# Side-chain replacements in a nanobody designed against a YdhG-like protein

The target was a bacterial YdhG-like domain-containing protein.

Target sequence: MADAKTKPTAASVDEYLASRATAQQLVDCHAIMAICARVTGHPPVMWGPSIVGFGSYSYRYDSGHSGTSCLTGLAVRGKELVVYLMVEDPAQMELLTRLGKHRRTAACLYLKRLADVDTAVLEQLIAASVADLQRRYPGATPA

Starting nanobody, numbered sequentially along the chain: DVQLVESGGGLVQPGGSLRLSCAASESLSGIPLMAWYRQGPGEQRELVAVILSSGATNYADSVKGRFTISRDNAKNMVYLLMSNLRPEDTAVYYCNRNPNAPWGQGTQVTVSS

In silico complex, binder last:
């Protein structure tokens, strides 16, 4: 199966969320989306079939591989919510210790419920990730 | 913040119906999600129903098929139509856009057993 780059689409965010999210996940998603919109200055846009993304940036590697990605975003994945953000420096790692119940990879934060985390800390993590991407990619989509 | 005033509660027999109203002090057109919550005696507040600005709705399992949430953006109103009420539905009902926003006084619904 050939790989495909995730790209923005015209698909409805509301339809995606209604099809995937429980009532509680809808409340949680909209709270996270408000944070993402405030931090990036952009409205939500579907990226591929399953990512609600905010803002964008372009990259190009020495290999010639290039693409675009959203600055931040979220997805509903079964019983978990995914928040797309990068954690790289010690200050961000310190914030994670105060976040609350979560699981993570290099580019994803997984939450079962927004009530399990400190939303102020989550906003700081999202903001730090977005600021880092904007610094690395000065052409990232402004508000 | 948006101020919210709940009304329409009261005493009702099991199997009865009530329509709750939530009046907002500012336009709802910029608010993508509104919800009803309830808190029974000695219980934690729980989510009951959700409505998006698109009109899409979702419900807690305990009220599916009995409760209907709606919104009228022109009147800045959110409603909860409750049918086939049970004693377990006895609670103070609140509307809000998210649990971290300020809460109103709520409206008491009592279903006599």
């Amino acid at each position: 199966m050939a790989d495909a780059k995730t790209k923005p689409t015209a698909a409805s965010v509301d339809e995606y969320l209604a099809s995937r999210a429980t009532a509680q996940q809808l409340v949680d998603c909209h709270a996270i989306m408000a944070i993402c919109a405030r931090v990036t200055g952009h409205p939500p846009v579907m990226w591929g079939p399953s990512i609600v993304g905010f803002g964008s940036y372009s990259y190009r590697y020495d290999s010639g591989h290039s693409g675009t990605s959203c600055l931040t975003g979220l997805a509903v994945r079964g019983k978990e919510l995914v928040v797309y953000l990068m954690v790289e420096d010690p200050a961000q790692m310190e914030l994670l210790t105060r976040l609350g119940k979560h699981r993570r990879t290099a580019a994803c934060l997984y939450l079962k419920r927004l009530a399990d985390v400190d939303t102020a800390v989550l906003e700081q993590l999202i903001a730090a990730s977005v600021a880092d991407l904007q610094r690395r990619y000065p052409g990232a989509t402004p508000a | 913040d948006v101020q919210l005033v709940e009304s329409g509660g009261g005493l009702v027999q099991p199997g009865g119906s009530l329509r709750l109203s939530c009046a907002a002090s500012e336009s709802l057109s910029g608010i993508p999600l509104m919800a009803w919550y309830r808190q029974g005696p000695g219980e934690q507040r729980e989510l009951v129903a959700v409505i998006l600005s698109s009109g899409a709705t979702n419900y807690a399992d305990s009220v599916k098929g009995r409760f209907t949430i709606s919104r009228d953006n022109a009147k800045n109103m959110v409603y909860l139509l409750m049918s086939n009420l049970r004693p377990e539905d006895t609670a103070v009902y609140y509307c809000n856009r998210n649990p971290n926003a300020p809460w109103g006084q709520g409206t008491q619904v009592t279903v006599s057993s």

All structures and binding outcomes here were computed predictions, and none was measured.

Trial 1. Once N58E was introduced, the nanobody became a weaker predicted binder. In CDR2, N58 had hydrogen-bonded to the backbone of target loop residue A21 while resting against target A23 and L26. Glutamate kept the packing but lost the bond, probably because a carboxylate cannot donate a hydrogen bond as an amide can.

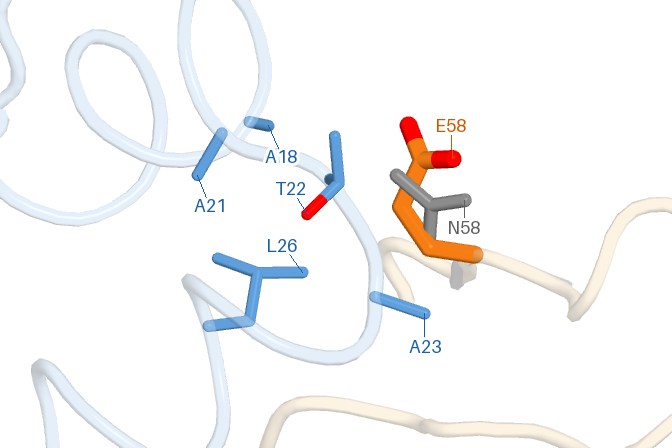
N58E near target A21, A23 and L26, with the old side chain gray, the new one orange and target residues blue. Dashes in these pictures mark polar contacts in a single prediction; only those that persist from model to model count as bonds in the text.

Trial 2. Introducing L33M, N58D, Y59F and P99E together gave a large decline in predicted binding. In CDR1, L33 had lain against target L26, V27 and H30, whereas Y59 in CDR2 and P99 in CDR3 had only grazed the target. The variant could not be placed reliably. Aspartate, like glutamate, lacks the donor group of binder N58, but no single replacement could be blamed.

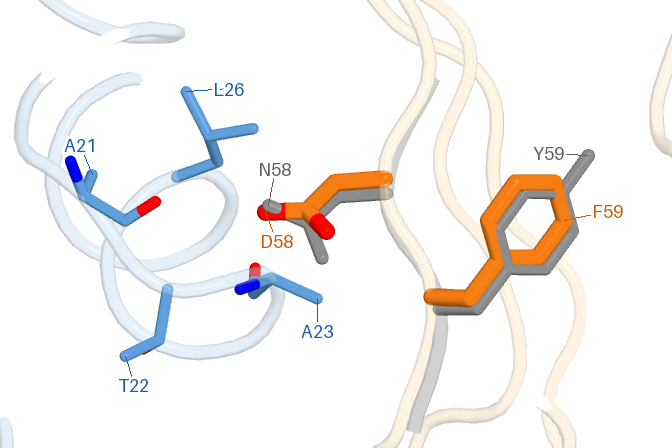
N58D and Y59F with target A21, T22, A23 and L26.

Trial 3. The consequence of P32K was greatly weakened predicted binding. The CDR1 proline had only brushed target H30, and lysine made fuller contact with it. However, binder L33 lost its packing against target L26, as did binder S54 against target D14. The rigid proline may have held CDR1 in a useful shape.

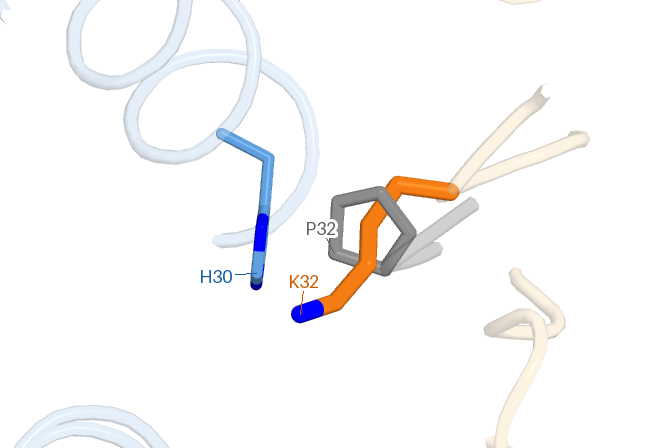
P32K beside target H30.

Trial 4. With L52K in place, the nanobody became a much weaker binder in the model. In CDR2, L52 had rested against target D14 and H30. A lysine near an aspartate might have looked attractive, yet no dependable binding arrangement emerged, suggesting that leucine's nonpolar fit mattered more than a possible charge pair.

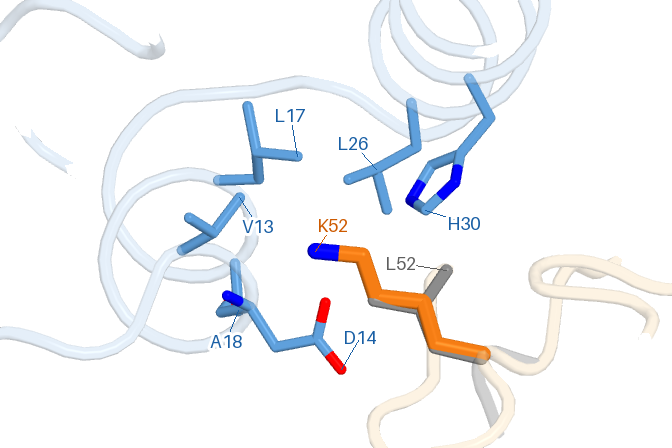
L52K laid onto the earlier design's pose, near target D14, L17, L26 and H30.

Trial 5. Introducing L52R brought a steep decline in predicted binding. Arginine offered a different positive group in place of the leucine touching target D14 and H30, but the nanobody's placement was again uncertain. Both results suggested that this site accommodated long, positively charged side chains poorly.

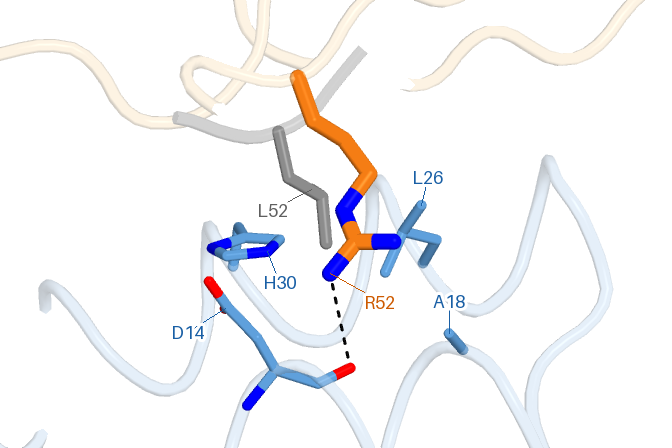
L52R with target D14, A18, L26 and H30.

Trial 6. N100Y resulted in weakened predicted binding. The CDR3 asparagine had scarcely reached target T119, while the larger tyrosine lay against target A31, L114 and T119. Meanwhile, binder S54 in CDR2 lost its hydrogen bond to target D14. The added packing apparently did not repay that loss.

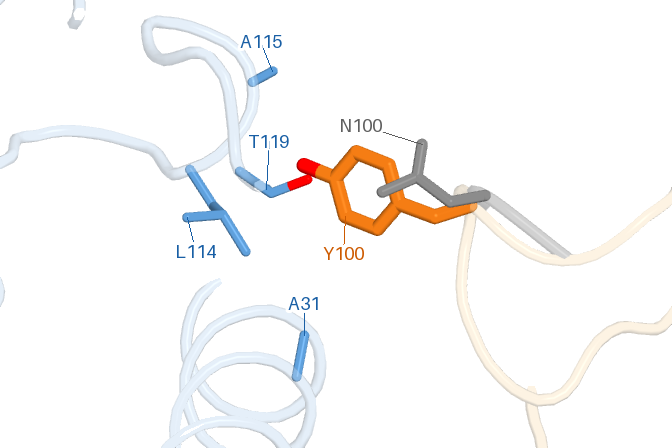
N100Y with target A31, L114, A115 and T119.

Trial 7. Once P32H, L33H, V50W and Y59M were introduced, the nanobody became a far weaker predicted binder. Binder L33 and V50, the latter in CDR2, had together covered target A23, L26, V27 and H30, a largely nonpolar helical surface. A polar histidine and a bulky tryptophan plausibly suited it poorly, but the modelled complex was unreliable and the four effects could not be separated.

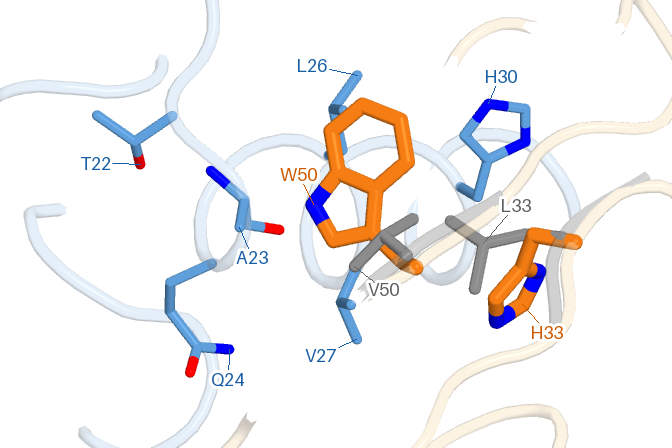
V50W and L33H laid onto the earlier design's pose, near target A23, L26, V27 and H30.

Trial 8. Introducing V50W alone produced a large drop in predicted binding. Valine had fitted against target A23 and L26, and with tryptophan the model settled on no trustworthy arrangement. This replacement was therefore damaging even without the other three, probably because the double ring needed more room than the helix left.

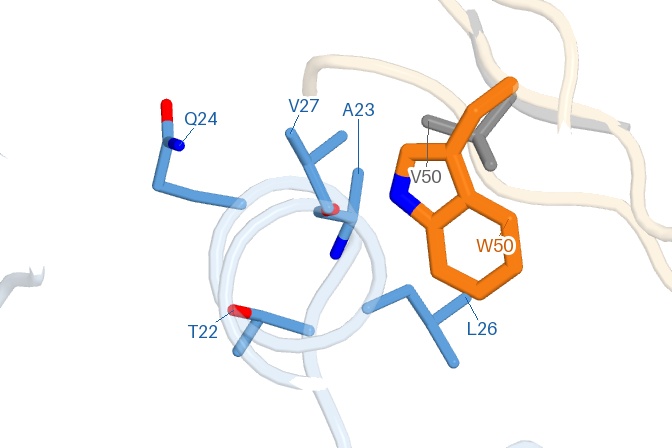
V50W laid onto the earlier design's pose, near target A23, Q24, L26 and V27.

Trial 9. The consequence of L33I was weakened binding in the model. Isoleucine still touched target L26, V27 and H30, and CDR3 gained contacts with target A31, L114 and T119. However, binder framework residue L47 parted from target V27, binder V50 left target L26, and binder S54 lost its hydrogen bond to target D14. Branching closer to the backbone may have shifted how the nanobody sat.

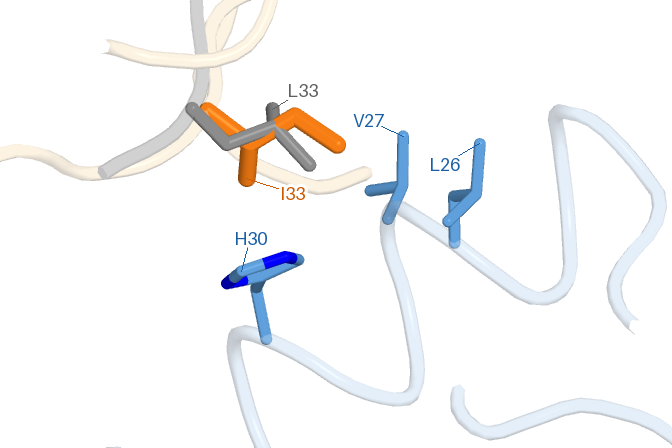
L33I with target L26, V27 and H30.

Trial 10. Once it carried N58L, the nanobody became a much weaker predicted binder. Leucine kept contact with target A23 but lost target L26 and the bond to A21. Binder V50 also lost its packing, and binder S54 its bond to target D14. Leucine is close to asparagine in size, so this again pointed to a need for the amide.

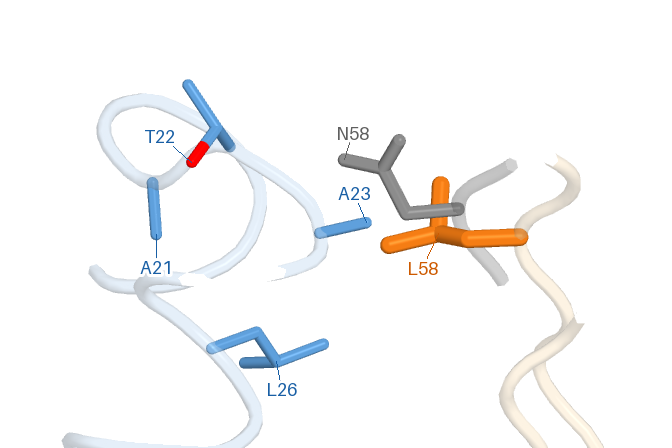
N58L with target A21, T22, A23 and L26.

Trial 11. Introducing L28I gave an improvement in predicted binding, and this variant replaced the starting sequence as the best design so far. Neither side chain at this CDR1 position made lasting contact with the target, so the contacts did not explain the gain. L28I was carried forward.

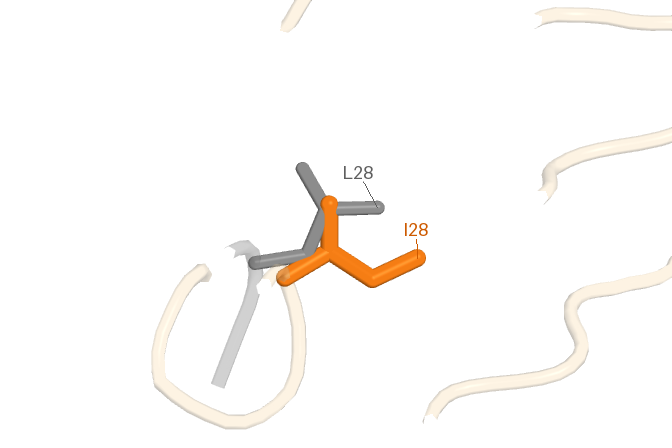
L28I, with no target residue close enough to be drawn.

Trial 12. P32L resulted in greatly weakened predicted binding relative to the best design so far. In that design the proline rested against target H30, and leucine did too, leaving the drop unexplained by contacts. Since both a charged and a nonpolar replacement had fared badly, proline's restraint on the backbone seemed the likelier asset.

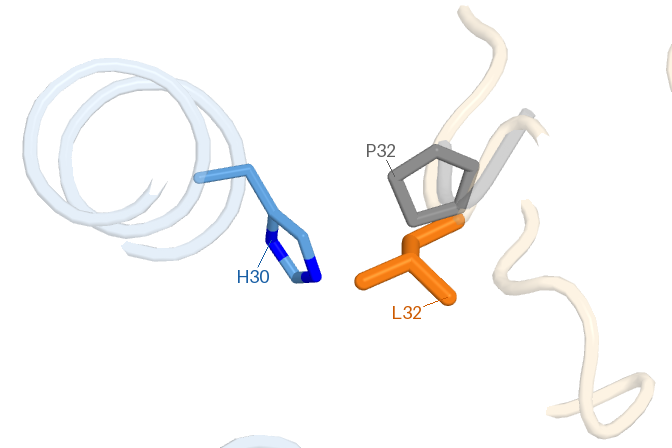
P32L beside target H30.

Trial 13. With L33V introduced, the nanobody became a far weaker binder in the model. The shorter valine touched target V27 and H30 but no longer reached L26. Binder V50 moved from target L26 to V27, while binder L47 and L52 lost target Q24 and H30, respectively. New CDR3 contacts with target A31 and A115 apparently did not compensate. As with isoleucine, the changes suggested that leucine's shape kept neighbouring residues seated.

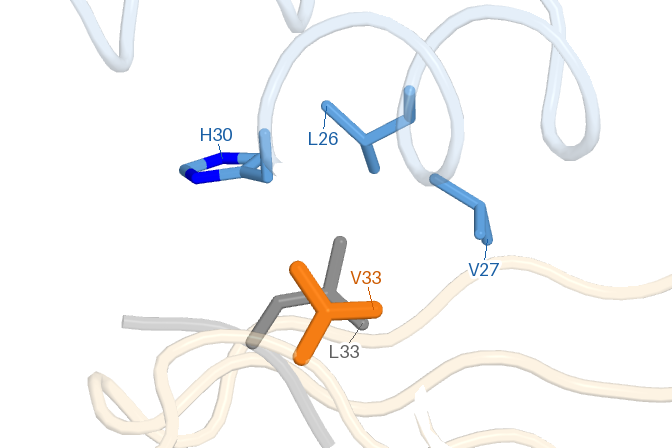
L33V with target L26, V27 and H30.

Trial 14. Introducing T57S improved predicted binding, and it joined L28I in the best design so far. Neither threonine nor serine at this CDR2 position touched the target consistently, but nearby binder S54 gained a backbone hydrogen bond to target D14. Removing a methyl group may have let the loop settle more favorably.

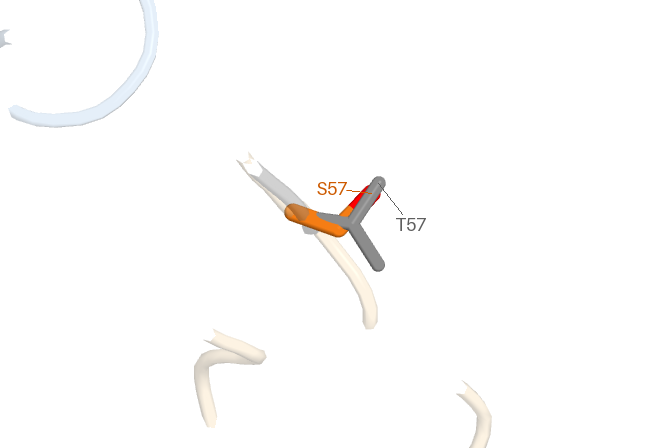
T57S, with no target residue close enough to be drawn.

Trial 15. The consequence of V50F was sharply weakened predicted binding. Where valine had nestled against target A23 and L26, phenylalanine left the model without a reliable placement. Like tryptophan, it was nonpolar but probably too large for the space.

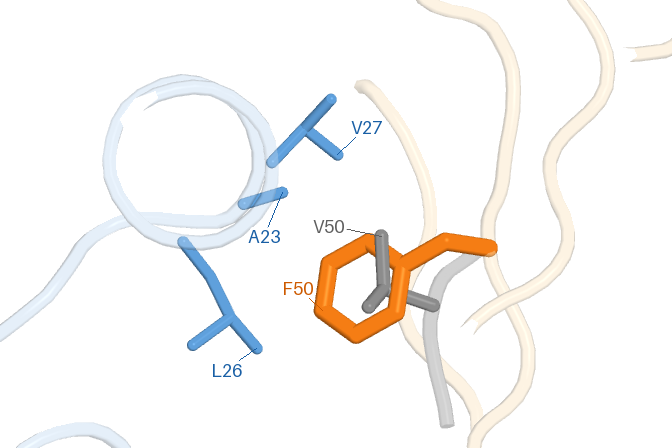
V50F with target A23, L26 and V27.

Trial 16. Once S53R, P99E, N100K and A101G were introduced, the nanobody became a tighter predicted binder, and all four were kept. Binder E99 retained proline's contact with target V27 and added a hydrogen bond to target Q24 and a salt bridge with target loop residue R113, despite lying near the target's negative D28. In CDR2, R53 only grazed target D14, as serine had, and CDR3 positions 100 and 101 had no persistent target contact before or after. E99 offered the most visible explanation, but it was never tested alone and had also appeared in the unfavorable combination of trial 2.

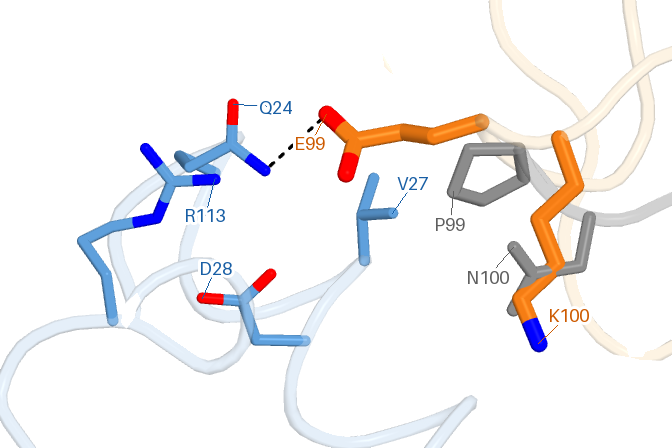
P99E and N100K with target Q24, V27, D28 and R113.

The best design overall came from trial 16 and carried L28I, S53R, T57S, P99E, N100K and A101G. It was predicted to bind far better than the start, with a confidently modelled interface.

Final sequence: DVQLVESGGGLVQPGGSLRLSCAASESISGIPLMAWYRQGPGEQRELVAVILRSGASNYADSVKGRFTISRDNAKNMVYLLMSNLRPEDTAVYYCNRNEKGPWGQGTQVTVSS

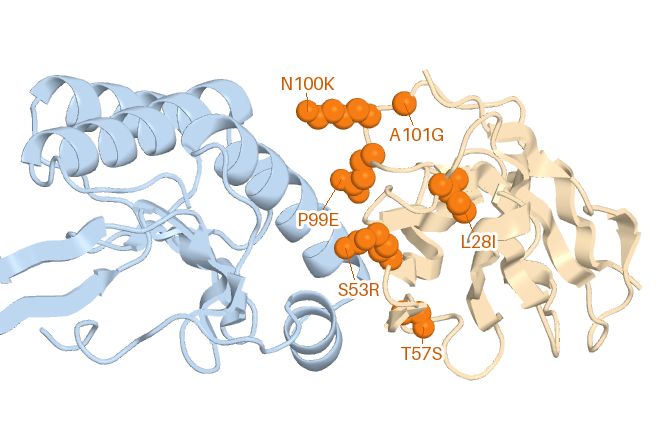
The whole final complex, with the target pale blue, the binder pale orange and side chains that differ from the start as orange spheres.

Overall, the predictions favored closely fitting aliphatic side chains against the target's helical A23, L26, V27 and H30: leucine at binder positions 33, 47 and 52, and compact valine at 50, with proline at 32 alongside. Around this patch they favored polar partners, with binder N58 bonding to the backbone of target A21, binder S54 to target D14 and, in the final combination, binder E99 to target Q24 and R113. Binder L47 and S54 were never replaced, so their roles rested on contacts alone. The conservative replacements L28I and T57S helped without steadily touching the target.

The choices to avoid in the binder, according to the predictions, were aromatic bulk at 50, long positive side chains at 52, beta-branched residues at 33, and giving up the proline at 32 or the amide at 58. Extra packing near target A31 was not favored when it came with lost contacts on target L26 or D14.